Side-chain replacements in a nanobody against KhpA

The target was the RNA-binding protein KhpA from the Microgenomates group: MKEFLEYIVKKLTDNPDKVVIEESTVDNQLILTLKIDKNDMGKVIGKEGKIISALRNLVKVAGMKEGKQIRVELLEA

The starting nanobody, numbered sequentially along its chain, was: QVQLVESGGGLVQVGGSLRLSCVVSGSLSDSDALGWYRQAPGKRREMVADILDIDIIAYAGSVKGRFTISRDNAKKTSYLQMNNVKPEDTGVYYCRLLQGRAYWGQGTQVTVSS

The two are predicted to dock like this:
Amino acid sequence: MKEFLEYIVKKLTDNPDKVVIEESTVDNQLILTLKIDKNDMGKVIGKEGKIISALRNLVKVAGMKEGKQIRVELLEA
Amino acid sequence: QVQLVESGGGLVQVGGSLRLSCVVSGSLSDSDALGWYRQAPGKRREMVADILDIDIIAYAGSVKGRFTISRDNAKKTSYLQMNNVKPEDTGVYYCRLLQGRAYWGQGTQVTVSS
């Protein structure tokens, strides 16, 4: 899922070389941390957060197949 | 009409800690974006930390690892825990809620001194 999410997020940004996605696990919760260039944050979040919410829902479906809870974290670089 | 009241600002020494609170009056949904922005003199207001939706949080790179955003939905309150503060953290901190439009609090001054 990380590679798919990275592909999509890079397509949304003007600075794809600065996109980094990291996985970590805390208390049976999978945290996907998206490091995004400051000027691209709005493109990834979308109007009223609709793009990032859609991406979160996609990764939550994949996480349900693995029995994991998913949290998304955005890190402005 | 929604109102946001910030508190907890003040003078703090470099390396110190401070906790900001923002109480929302009116309706608040768990999916409403509720976060913190700041403005230093002569600079644009910028994001510090934002809970954008259930299970989605954003941080400015300059505060990651030092600041933690949280919210208590029963109390309609957002918290910004500021640890290991630096001089560049000085500014007015604003609470912001998105409910069809942006609603802003009055701001609370944070001043980091050596």
């Amino acid at each position: 899922m990380k590679e798919f999410l990275e592909y999509i997020v890079k397509k949304l940004t003007d600075n794809p070389d600065k996109v980094v996605i990291e996985e970590s696990t805390v208390d049976n919760q999978l945290i996907l941390t998206l490091k995004i260039d400051k000027n691209d944050m709005g493109k990834v979040i979308g109007k009223e957060g609709k793009i990032i919410s859609a991406l979160r829902n996609l990764v939550k479906v994949a996480g349900m197949k693995e029995g994991k809870q998913i949290r998304v974290e955005l890190l402005e670089a | 009409q929604v109102q946001l009241v910030e508190s907890g600002g003040g003078l703090v020494q470099v390396g110190g800690s401070l906790r900001l609170s923002c109480v929302v009056s009116g309706s608040l949904s768990d999916s409403d974006a509720l976060g913190w922005y700041r403005q230093a003199p002569g600079k644009r207001r910028e994001m510090v930390a934002d809970i954008l939706d259930i299970d989605i949080i954003a941080y400015a790179g300059s505060v990651k690892g030092r600041f933690t955003i949280s919210r208590d939905n029963a109390k309609k309150t957002s918290y910004l825990q500021m640890n290991n503060v630096k001089p560049e953290d000085t500014g007015v901190y604003y609470c912001r809620l998105l409910q069809g439009r942006a609603y802003w609090g009055q701001g609370t001054q944070v001043t980091v001194s050596s």

All structures and binding effects described here were predicted by computation, and none was measured.

The first mutant, I54→E/L98→R, was predicted to bind about as well as the starting design. In CDR2, I54 had made a backbone hydrogen bond to target R56, whereas E54 only grazed target K60. In CDR3, L98 had lacked a steady contact, and R98 just reached target E48. Binder D55 gained packing and a salt bridge with target R56, while binder D53 lost its hydrogen bond to target S53, so gains and losses may have cancelled. Neither replacement was kept.

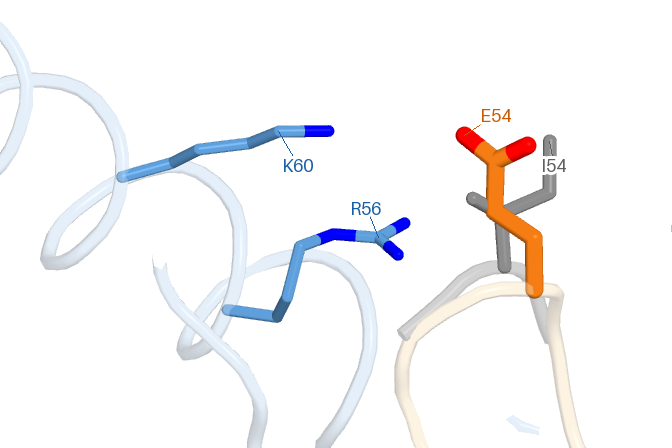
I54→E beside target R56 and K60, with the old side chain in gray, the new one in orange and target residues in blue. Dashes in these pictures mark polar contacts in a single prediction; the text goes by what most predictions agree on, which may be fewer bonds.

With L52→Y/I57→W, computed binding went down sharply. Binder L52 had rested against target I45, and binder I57 had paired its backbone with target strand residues V72 and L74. The mutant could not be placed reliably on the target, so crowding by one or both rings was only a possible explanation.

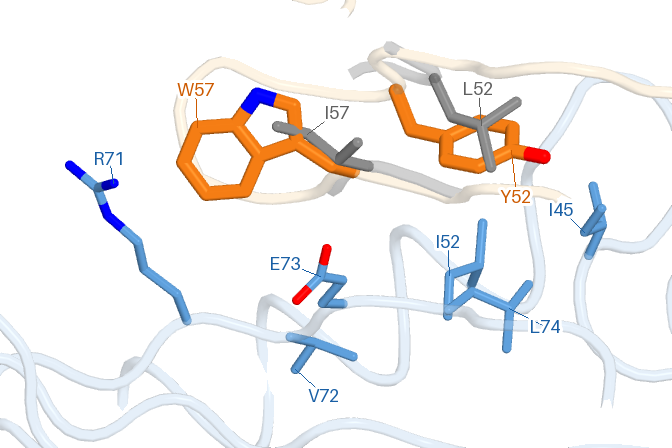
L52→Y/I57→W with target I45, I52 and R71 to L74.

D55→R/I57→P was expected to be a much weaker binder. Binder D55 had formed a salt bridge with target K60 and, like binder I57, had hydrogen-bonded to the backbone of target V72. No dependable complex emerged, but chemistry suggested two causes: arginine would put a positive charge near that lysine, and proline lacks the amide hydrogen used in strand pairing.

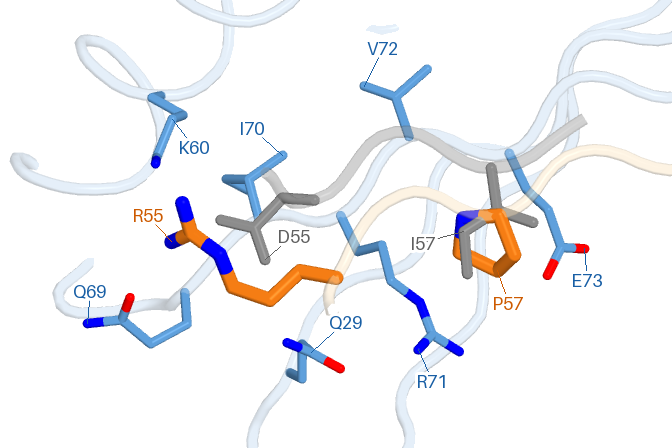
D55→R/I57→P, overlaid on the starting pose, with target K60, R71 and V72.

The mutant A58→L/Y59→V was predicted to bind far worse. Binder A58 had sat against target L74, while binder Y59 had leaned on target E73 and paired with the backbone of target L74 and E76. The new contacts were uncertain, though leucine may have been too large for the alanine's space.

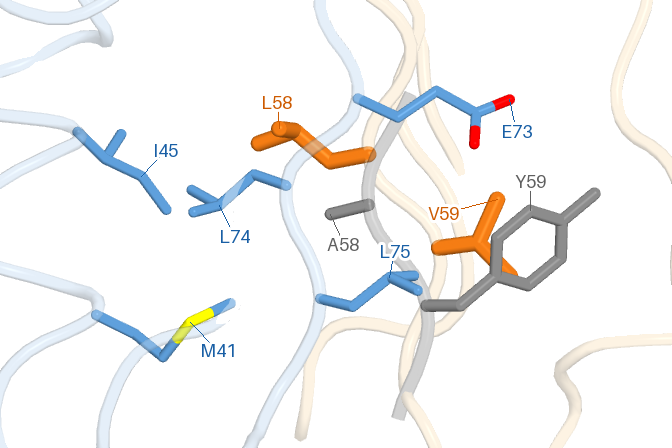
A58→L/Y59→V among target M41, I45, E73 and L74.

Computed binding fell steeply for L52→I/I54→E, and the model settled on no clear arrangement. Since E54 had been tolerated in the first mutant, suspicion fell on binder position 52. Isoleucine branches closer to the backbone than leucine and may have fitted poorly against target I45.

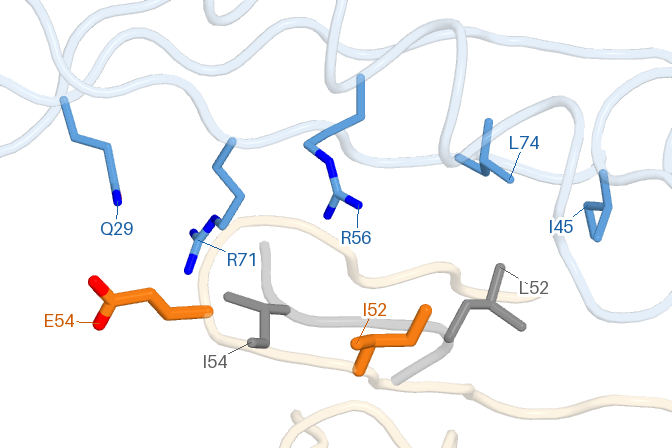
L52→I/I54→E, superimposed on the starting pose, near target I45, R56 and L74.

S31→D/L52→F gave a design expected to bind much more weakly. S31, in CDR1, had made no lasting contact, which left disturbed packing between binder position 52 and target I45 as the likelier cause. There was no trustworthy structure in which to check this.

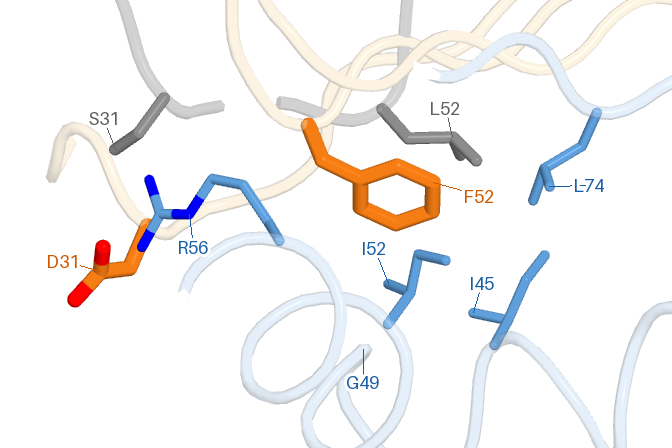
S31→D/L52→F with target I45, G49, I52 and R56.

For L52→F/I54→Q, the prediction was far worse binding. The original residues had supplied packing against target I45 and a backbone hydrogen bond to target R56, and their successors could not be located with confidence. The phenylalanine shared with the previous mutant was the common suspect, although it was never tested alone.

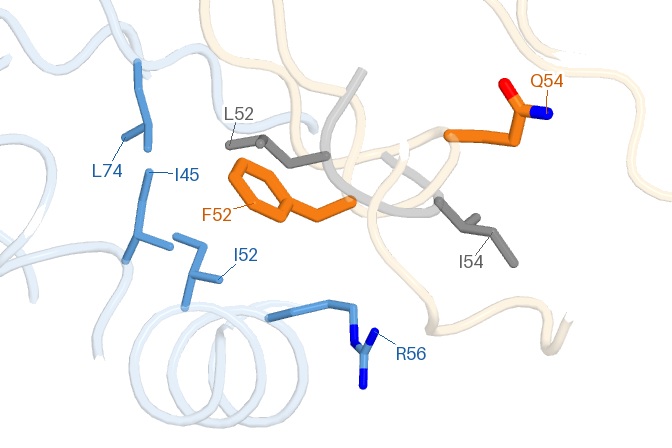
L52→F/I54→Q next to target I45, I52, R56 and L74.

D53→H/A58→L sent computed binding far down and left the docking unresolved. Binder D53 had hydrogen-bonded to target S53 and formed a salt bridge with target R56, which histidine could not reproduce. Leucine may again have crowded target L74, but the two effects could not be separated.

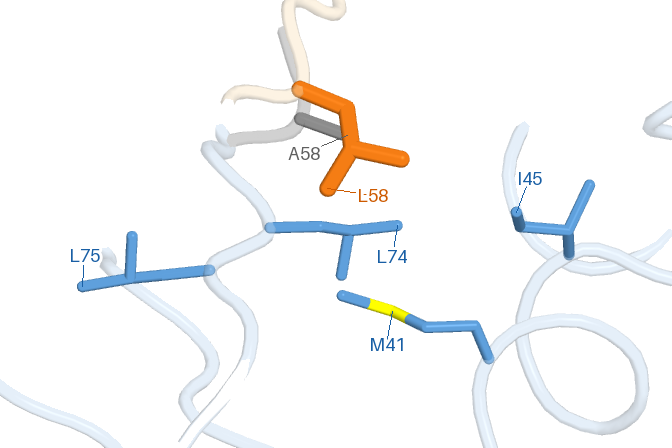
A58→L with target M41, I45, L74 and L75.

L52→N/I54→P was predicted to be a far weaker binder, with no well-defined position on the target. Asparagine would offer a polar group to hydrophobic target I45, and proline might distort the backbone that had bonded to target R56. The starting nanobody remained the best design so far.

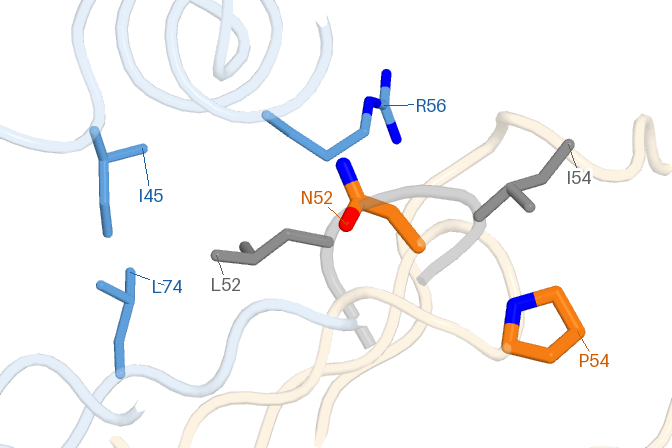
L52→N/I54→P, laid onto the starting pose, with target I45, R56 and L74.

The mutant I56→V/Y59→F was predicted to bind better. Binder I56 had touched target I52, S53, R56 and V72, and the smaller valine kept the contacts with I52 and R56, while binder D53 now packed against target S53. Binder F59 retained the backbone bonds to target L74 and E76 but lost the tyrosine's packing against target E73. These contacts did not readily explain the gain, and neither replacement could be credited alone. Both were carried forward in the best design so far.

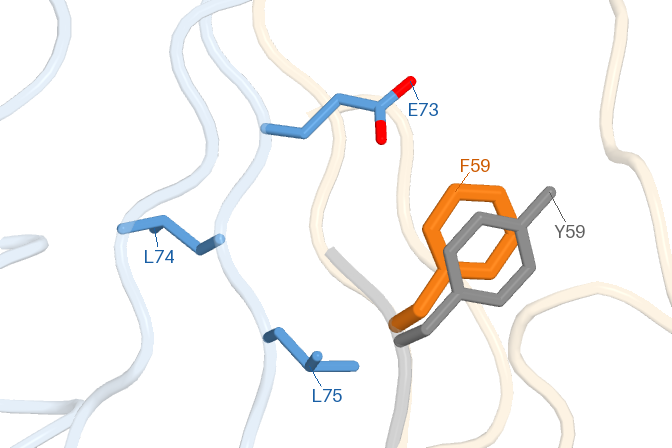
Y59→F beside target E73, L74 and L75.

On that background, I57→P/F59→Y lowered computed binding greatly. Both positions had paired with the target strand, and the mutant had no convincing bound structure. Tyrosine 59 had been compatible with the starting interface, so the proline probably did the damage by interrupting the backbone bonds to target V72 and L74.

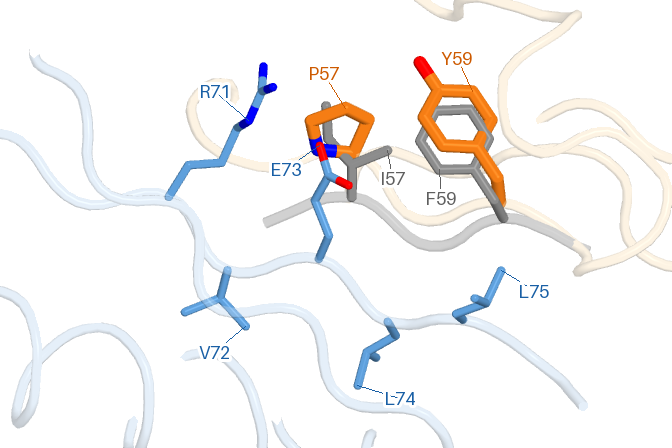
I57→P/F59→Y, overlaid on the earlier design's pose, along target R71 to L75.

I54→Y/I57→K was expected to bind far worse than the best design so far. Binder Y54 lost the backbone bond to target R56 and found no steady partner. Binder K57 kept the backbone bond to target L74, lost the one to V72, and lay close to the like charge of target R71. Binder D55 gained a salt bridge with target R56 but let go of target R71 and V72, and binder V56 came away from target I52. Charge repulsion may have loosened this end of the strand pairing, though the tyrosine could have contributed.

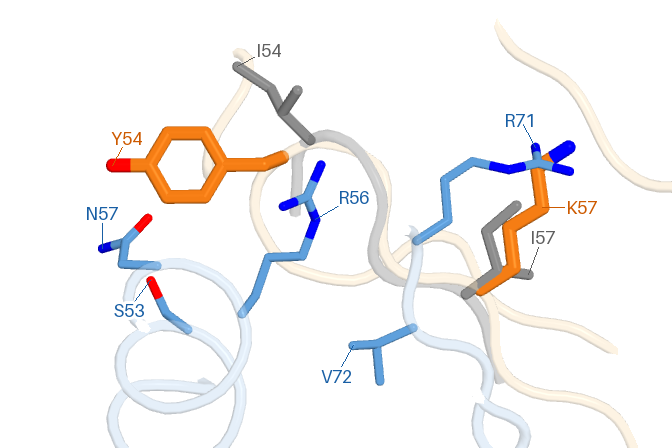
I54→Y/I57→K with target R56, N57, R71 and V72.

With V56→F/F59→T, computed binding dropped a long way, and the binding mode became uncertain. Binder V56 had nestled against target I52 and R56, in a space that accepted valine or isoleucine but perhaps not a ring. Threonine also removed the aromatic side chain from a binder position that had paired with target L74 and E76.

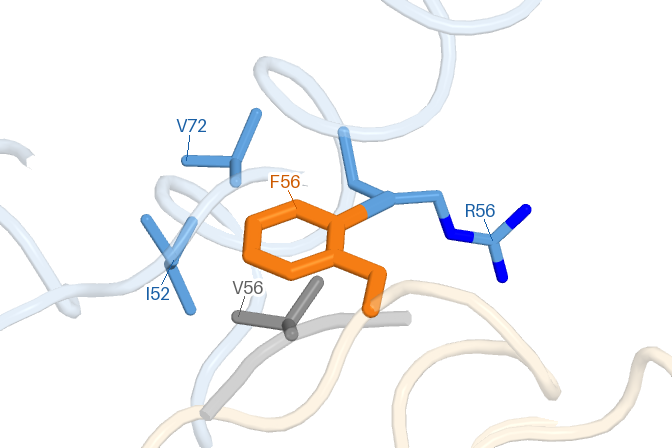
V56→F with target I52, R56 and V72.

L98→R/G100→K raised computed binding. Where binder L98 had made no steady contact, R98 lay against target E48 and hydrogen-bonded to its backbone. Binder K100, like the glycine before it, only brushed that glutamate, and binder D53 lost its packing against target S53. Added positive charge in CDR3 plausibly suited this acidic loop residue, although no salt bridge appeared. Because R98 had brought no net gain alongside E54, the credit belonged to the pair, and both joined the best design so far.

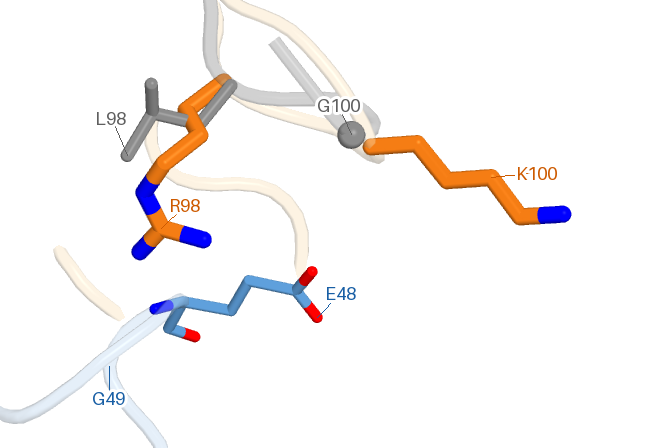
L98→R/G100→K near target E48 and G49.

V56→R/R98→K was predicted to bind much worse and could not be docked with any certainty. Arginine at binder position 56 would push a long, charged side chain into the space beside target I52 and R56. Lysine at 98 kept the charge but might not have reproduced the arginine's hold on target E48.

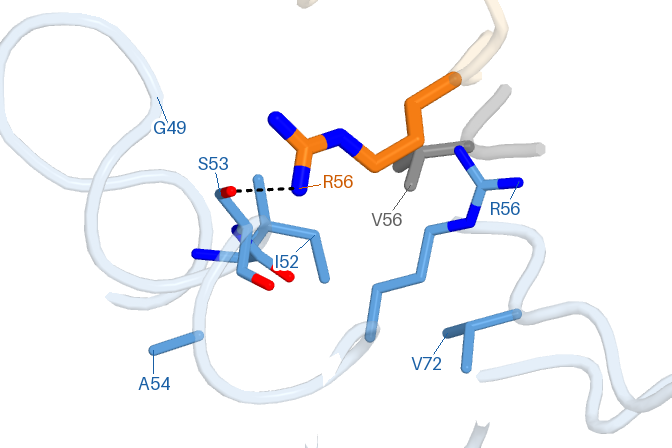
V56→R among target I52, S53, R56 and V72.

D53→A/I57→F was expected to be a stronger binder. Binder F57 preserved the backbone bonds to target V72 and L74 and added packing against target R71, whose flat, charged group can sit favorably against an aromatic ring. Binder A53 gave up the hydrogen bond to target S53 and the salt bridge with target R56, keeping only glancing contact, and binder A58 no longer packed against target L74. The aspartate's polar contacts were thus dispensable here, though the gain could not be assigned to either replacement. In hindsight, tyrosine 52 may have mattered more than the ring at 57 in L52→Y/I57→W. Both A53 and F57 were kept.

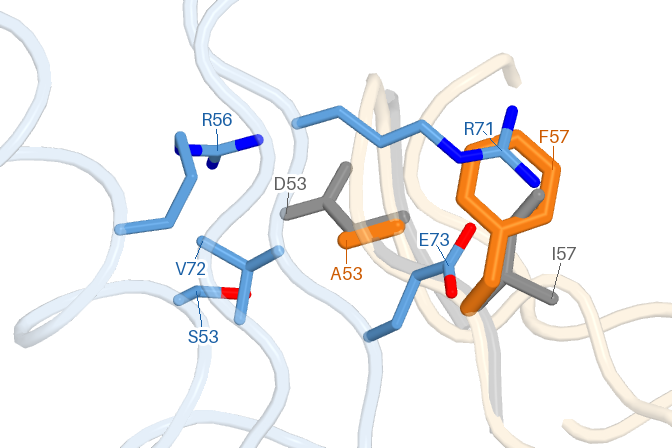
D53→A/I57→F with target S53, R56 and R71 to E73.

The best design overall carried D53→A/I56→V/I57→F/Y59→F/L98→R/G100→K and was predicted to bind far better than the starting nanobody, with a confidently modelled interface. Its sequence was: QVQLVESGGGLVQVGGSLRLSCVVSGSLSDSDALGWYRQAPGKRREMVADILAIDVFAFAGSVKGRFTISRDNAKKTSYLQMNNVKPEDTGVYYCRLRQKRAYWGQGTQVTVSS

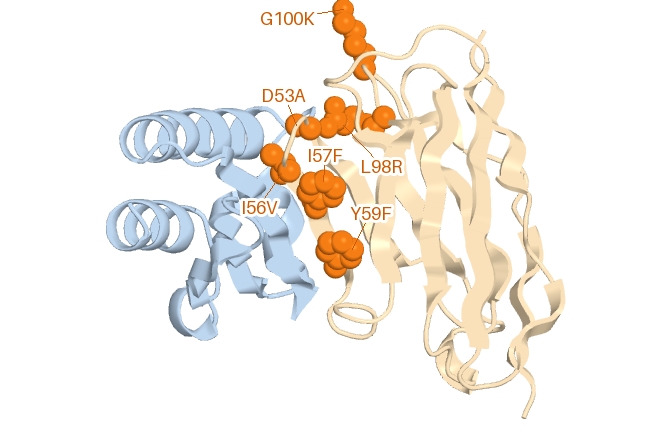
The whole final complex, with the target in pale blue, the binder in pale orange and side chains that differ from the start as orange spheres.

Taken together, the predictions favored a binder that paired its backbone with target V72, L74 and E76, here through CDR2 positions 55, 57 and 59 and framework G61. Along that stretch of the binder, they favored leucine at 52 against target I45, a compact aliphatic residue at 56 against target I52, R56 and V72, phenylalanine at 57 against target R71, alanine at 58 and an aromatic residue at 59. Binder position 53 could be small and uncharged, and I54 supplied a backbone bond to target R56. In CDR3, arginine at 98 together with lysine at 100 was preferred near target E48. The framework added salt bridges from binder E46 to target K38 and from binder K64 to target E73, plus packing of binder M47 against target E76, but these residues were never varied.

The predictions argued against replacing binder L52, and against proline or lysine at 57, arginine at 55, a bulky or charged residue at 56, leucine at 58, and valine or threonine at 59. Each of these cautions was inferred from paired replacements, and those seen with different partners, namely changes at 52, proline at 57 and leucine at 58, had the most support.